Reshaping a minibinder for the ChpT C-terminal domain-containing protein

The target is a histidine phosphotransferase ChpT C-terminal domain-containing protein from Rhodobacterales: MPKDTTDLAALIGSRICHDLISPIGAISNGLELMSMGGTDSTSPEMQLINDSCVSAAARIRFFRIAFGSAGDAQRISQREVLAVLRDLDAGSRVKTDWQVTGDLPRHEVQLAFLVLMCIESTMPRGGSVVVHWSDGRFRIEGTSPRLTIQPELWSVLTDNAEDVEISPAMVQFALLRVLLRDTERTLACHPEDDRLLVVV

We start from this 80-residue minibinder: DDDDDDDDEFKKAFKKNLKKILKKTKKQIKLIDDWIDDLEDSDDDDDDDEEISKILIDVLKDEKDEIEDIIKLIKELIKQ

Structure prediction before any mutation:
Amino acid sequence: MPKDTTDLAALIGSRICHDLISPIGAISNGLELMSMGGTDSTSPEMQLINDSCVSAAARIRFFRIAFGSAGDAQRISQREVLAVLRDLDAGSRVKTDWQVTGDLPRHEVQLAFLVLMCIESTMPRGGSVVVHWSDGRFRIEGTSPRLTIQPELWSVLTDNAEDVEISPAMVQFALLRVLLRDTERTLACHPEDDRLLVVV
Amino acid sequence: DDDDDDDDEFKKAFKKNLKKILKKTKKQIKLIDDWIDDLEDSDDDDDDDEEISKILIDVLKDEKDEIEDIIKLIKELIKQ
Repeated sequence: MPKDTTDLAALIGSRICHDLISPIGAISNGLELMSMGGTDSTSPEMQLINDSCVSAAARIRFFRIAFGSAGDAQRISQREVLAVLRDLDAGSRVKTDWQVTGDLPRHEVQLAFLVLMCIESTMPRGGSVVVHWSDGRFRIEGTSPRLTIQPELWSVLTDNAEDVEISPAMVQFALLRVLLRDTERTLACHPEDDRLLVVV
Repeated sequence: DDDDDDDDEFKKAFKKNLKKILKKTKKQIKLIDDWIDDLEDSDDDDDDDEEISKILIDVLKDEKDEIEDIIKLIKELIKQ
């Protein structure tokens, strides 16, 4: 676990840099290849640049919510959530089915997005996630033929474990724990053979 | 001294595609600026941690600088 707020912020910053370096670099590489050859609107280089632009924008929009500060008055529409997730799904092995209707307070969407990141970490070979909301609680279920669950990481959320090393790649566990404490919410994790249900 | 009309048509299509990419890349700058504005606005109302906002703003400014370099490259390619 990060020792203090500065350590947590450094982990978040490292995660942002890491996740944006690939799509930004792909744009640069595509442009460099195009400068060496002729042009074609359907070329593989143009497609790579387009896909990388969408990926970078989608990640920025997602991280603004997942890592951002939320005010009580700010709400996020279903349409906005669907747009962000659709663009992320296009470049991902994990597909998210957001079944929540209507608008939610930004801090609720933040909570759900952090849970999505935690569940995604259990599905290195891809899978699907379904998100439901009712009675002030999320039910978020990941399904994958091969789940990789690290019990120590999840104990940070379920048991408030303290002696767990957290890398930038797993920063969502540290931040989610802070949010659960600040909102006095609990998280339950129910792993099965090829499914993982999280209720928060 | 190349006066090949086919080259001129290819250059037109190339520039048109680069202008589309420039617009998409500028959108990334806007998204980052919006996020920085959120963090700075939270600082004015300060419920919590000003220190996290400062660190994140610095990271976002570094990413913005990298994207600005891409925009410069696109503009140079359009000029050719």

The site is mostly helical. The binder's first helix runs past target M46, I49 and I60 toward R64 and R106, while its second follows a nonpolar strip from target A9 to L31. Every structure and binding change here comes from computation, and none has been checked by measurement. We compare each variant with the best design so far, the parent sequence, and keep its replacements only if it does better.

We begin with I to L at position 21 and E to D at position 51. Binder I21 rests on target M46 and I49, and binder E51 hydrogen-bonds to target T6. According to the prediction, the pair makes the binder worse at holding the target. The leucine keeps only I49, and the shorter aspartate loses T6. Either loss could matter.

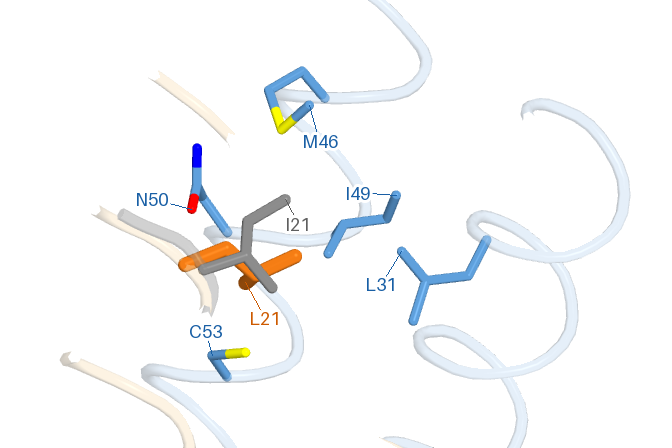
I to L at position 21 near target M46 and I49, with the old side chain gray, the new one orange and target residues blue. Only one of the repeated predictions is pictured each time, with dashes for its possible hydrogen bonds; a bond that most other predictions lack is treated as absent in the text.

Next come K to P at position 24 and E to N at position 66. The lysine hydrogen-bonds to target N50 and touches C53; the glutamate grazes target I24. Carrying these, the binder is greatly impaired in predicted binding, and it cannot be placed reliably on the target. Proline plausibly disrupts the first helix, though it is not tested alone.

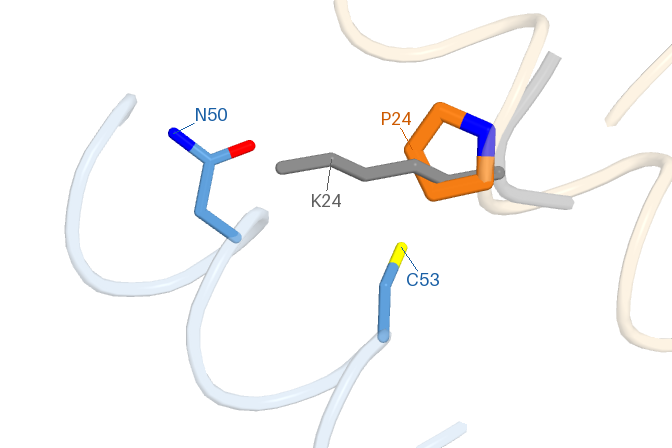
K to P at position 24, with target N50 and C53.

Now take D to V at position 38 and E to D at position 66. Binder D38 forms salt bridges with target R64 and R106, while binder E66 skims target I24. The computed outcome is strongly negative for binding, with no trustworthy arrangement of the complex. Valine cannot pair with arginines, so the lost charge is the likelier culprit.

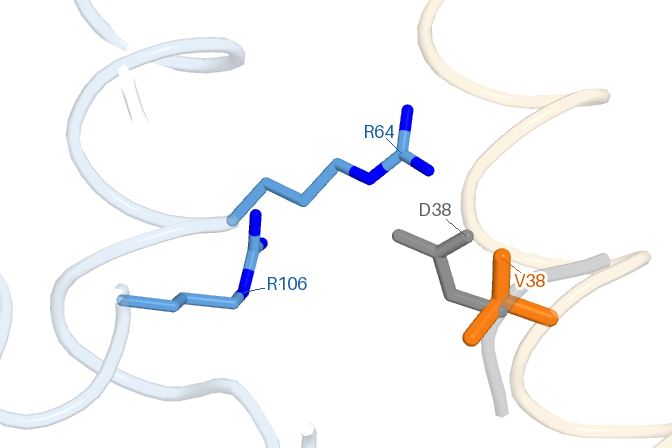
D to V at position 38, with target R64 and R106.

Consider L to M at position 73, where the leucine lies against target L31. After this replacement, the binder is expected to hold on more tightly than the parent sequence, so we keep M73. It touches the same L31. Flexible methionine may fit better, but the contacts alone do not explain the gain.

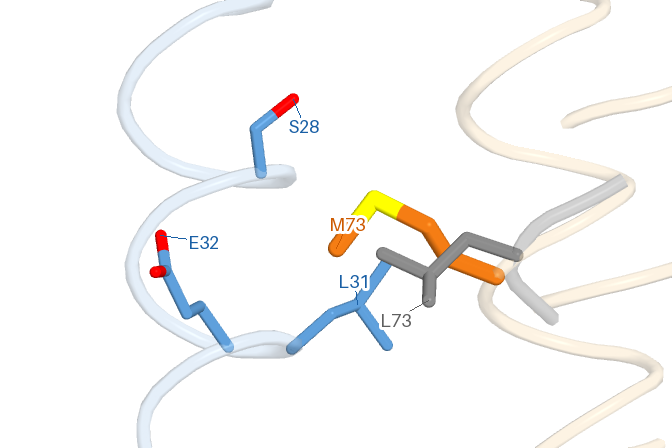
L to M at position 73, with target S28, L31 and E32.

The next variant has A to Q at position 13 and W to F at position 35. The alanine makes no lasting contact; the tryptophan meets target I16, F63 and R64. In modelled binding, this variant outperforms the parent sequence, and both replacements stay. The glutamine remains off the interface, while the phenylalanine retains F63 and R64. A smaller ring may sit more comfortably here, although we cannot separate the two effects.

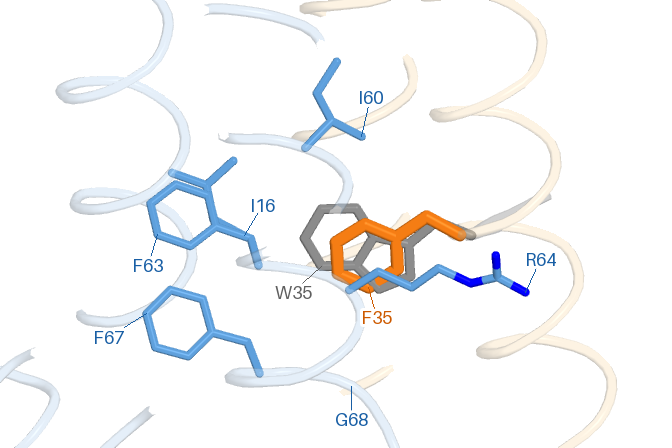
W to F at position 35, with target I16, F63 and R64.

We turn to L to R at position 56 and V to I at position 59. The leucine sits on target I12, the valine on target G13 and I16. The prediction is that these make the binder much worse at holding the target. No dependable structure emerges. A charge on this nonpolar strip may be costly, as may extra bulk beside G13.

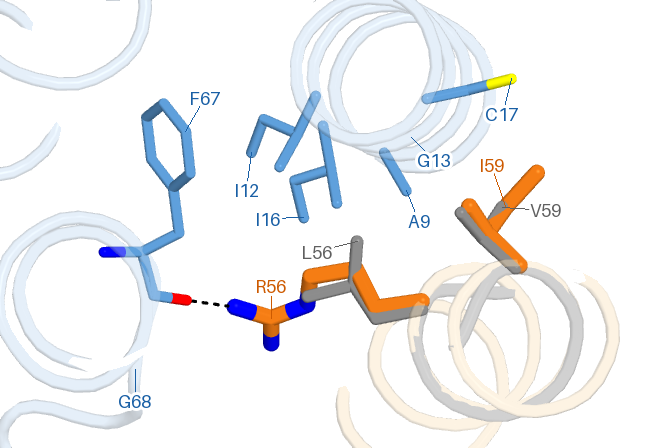
L to R at position 56 and V to I at position 59, with target I12, G13 and I16.

Now come E to L at position 63 and L to N at position 77. Binder E63 touches target L20, and binder L77 touches target L31 and S35. With both, the binder is essentially unchanged in predicted binding. The new leucine keeps L20, the asparagine only brushes S35, and binder V59 loses target I16. A gain and a loss might cancel, or neither may matter much.

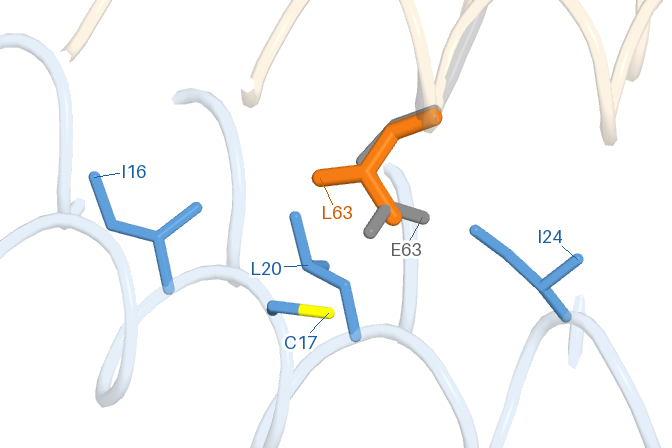
E to L at position 63, with target I16, C17, L20 and I24.

What about E to R at position 63, again replacing the glutamate beside target L20? Against the parent sequence, the computed outcome is sharply negative for binding. The arginine reaches both L20 and I24 of the target, so touching more is not enough. Its bulky, positively charged end probably suits this nonpolar patch poorly.

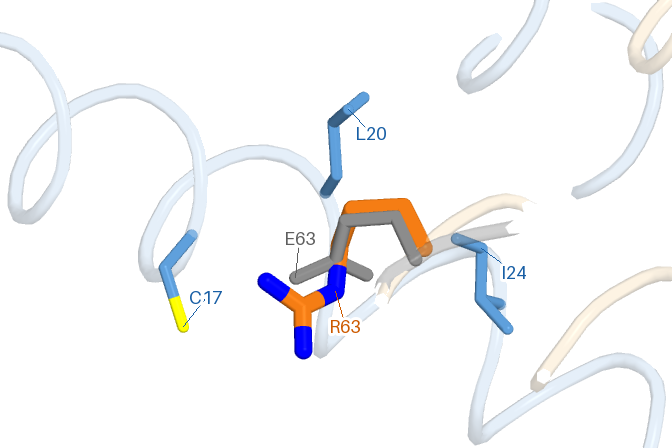
E to R at position 63, with target C17, L20 and I24.

Next is I to T at position 74, where the isoleucine leans on target L31. Afterward, the binder is predicted to hold on about as tightly as the parent sequence. Threonine hardly reaches L31, while binder F10 picks up target D40. Position 74 seems to tolerate a smaller, more polar side chain.

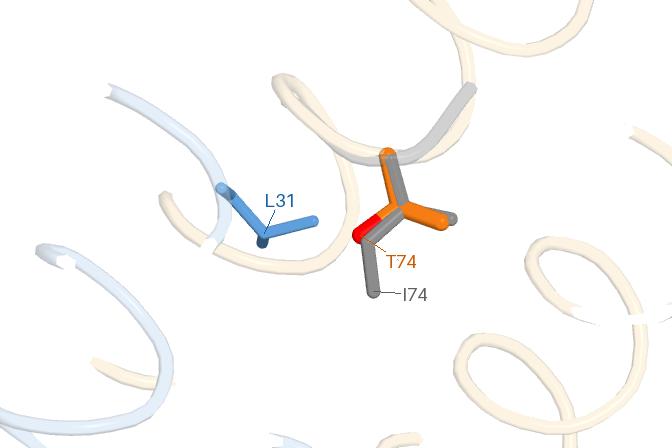
I to T at position 74, with target L31.

One variant combines N to S at position 17, E to S at position 51, L to S at position 56 and M to W at position 73. The old residues touch target M46, T6 (faintly), I12 and L31, respectively. Its modelled binding falls far below that of the parent sequence. Binder S17 keeps M46, S51 loses contact, and S56 merely skims the nonpolar strip. The tryptophan spreads over target S28, L31 and E32, while binder L77 loses target S35. Both variants with a polar residue at 56 fare badly, which suggests, without proving, that this leucine matters.

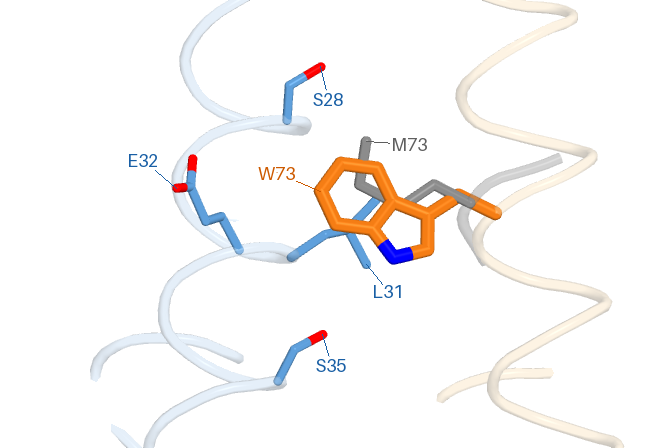
M to W at position 73, with target S28, L31, E32 and S35.

Now consider F to R at position 10 and E to M at position 63. The phenylalanine has no stable partner, and the glutamate still rests on target L20. According to the prediction, these make the binder better at holding the target, and both enter the parent sequence. The arginine forms a salt bridge with target D40, and the methionine covers target C17, L20 and I21. A long, uncharged chain plausibly suits that patch, though either replacement could supply the gain.

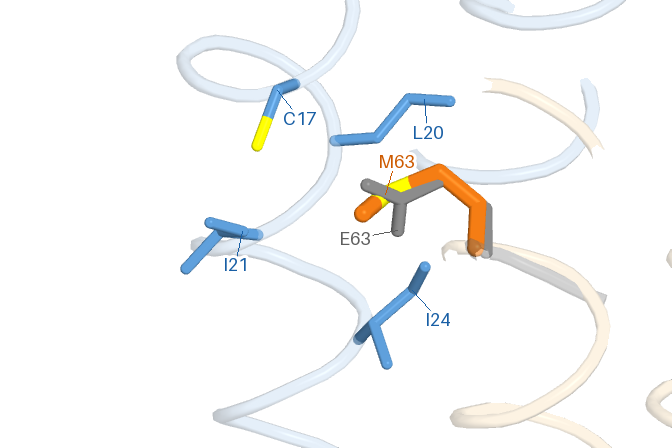
E to M at position 63, with target C17, L20, I21 and I24.

Then we have I to S at position 32 and I to L at position 74. These isoleucines contact target I60 and L31, respectively. Carrying the pair, the binder is impaired in computed binding. The leucine keeps L31, but the serine scarcely reaches I60, and binder R10 loses its salt bridge. Since position 74 tolerates threonine, lost nonpolar contact at 32 is the likelier cause.

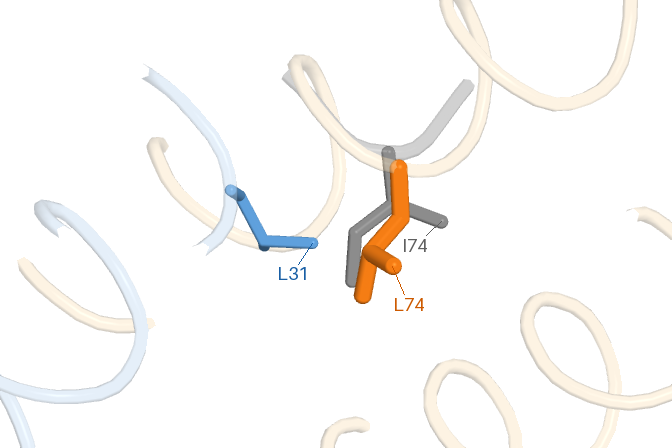
I to L at position 74, with target L31.

Take R to E at position 10 and D to E at position 38. The arginine pairs with target D40, the aspartate with target R64 and R106. The computed outcome is flat for binding. Binder E10 only grazes D40, while E38 preserves both salt bridges and also lies against R64. The D40 bridge may be dispensable, or its loss may be offset at 38.

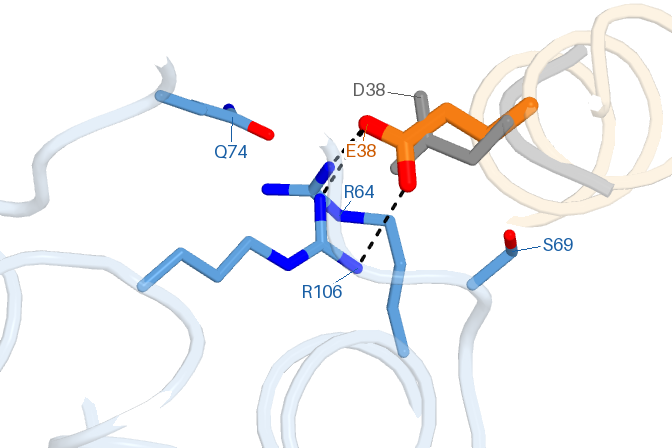
D to E at position 38, with target R64 and R106.

Another variant brings K to Y at position 27, Q to I at position 28, D to E at position 38 and D to L at position 48. The lysine sits near the like charge of target R61, and the glutamine touches target A56. Binder D38 pairs with the two target arginines, and D48 brushes target T5. In predicted binding, this variant outperforms the parent sequence, and all four are kept.

The tyrosine now rests on target A57, the isoleucine on target C53 and A57, and the leucine on target T5, L8 and V178. The glutamate maintains both salt bridges, though binder R10 loses target D40. Less repulsion and broader nonpolar contact are plausible reasons, but no single replacement can take the credit.

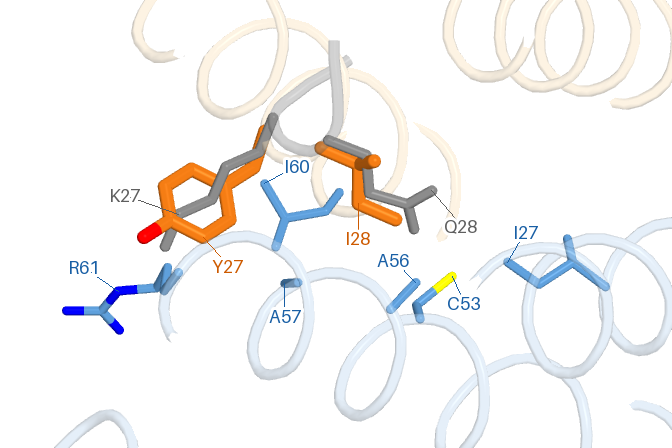
Q to I at position 28 and K to Y at position 27, with target C53, A56, A57 and R61.

We move to K to R at position 24, Y to N at position 27, E to D at position 66 and I to R at position 67. On the target, the lysine meets N50 and C53, the tyrosine A57, and the isoleucine I24, which the glutamate also grazes. After these replacements, the binder is expected to hold on more loosely than the parent sequence. Binder R24 loses the N50 hydrogen bond, and N27 and R67 make only glancing contacts. Those losses probably outweigh the closer contact of binder D66 with target I24.

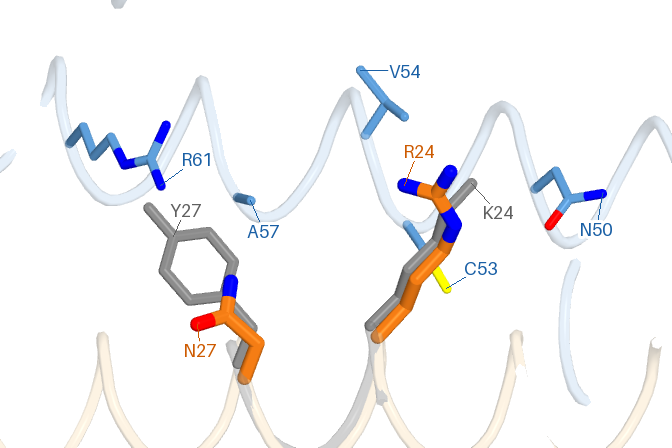
K to R at position 24 and Y to N at position 27, with target N50, C53, A57 and R61.

The best design therefore carries R10, Q13, Y27, I28, F35, E38, L48, M63 and M73. Its interface is modelled with confidence, and it is predicted to bind far better than the start: DDDDDDDDERKKQFKKNLKKILKKTKYIIKLIDDFIDELEDSDDDDDLDEEISKILIDVLKDMKDEIEDIIKMIKELIKQ

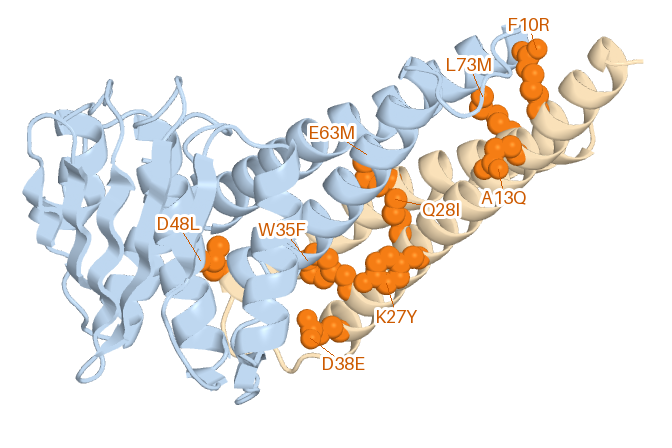
The whole final complex, with the target pale blue, the binder pale orange and side chains that differ from the start as orange spheres.

So what does this target want? Since most replacements come in groups, these preferences are largely inferences. On the binder's first helix, the predictions favor lysine at 24 for target N50, aromatic or aliphatic side chains at 21, 27, 28, 32 and 35, and an acid at 38 facing target R64 and R106. On the second, they favor a nonpolar face, with leucine at 48 and 56, valine at 59, isoleucine at 67, and methionine at 63 and 73. They argue against proline within the first helix, removing the charge at 38, serine at 32 or 56, and arginine at 56, 63 or 67, where it faces the target's nonpolar strip.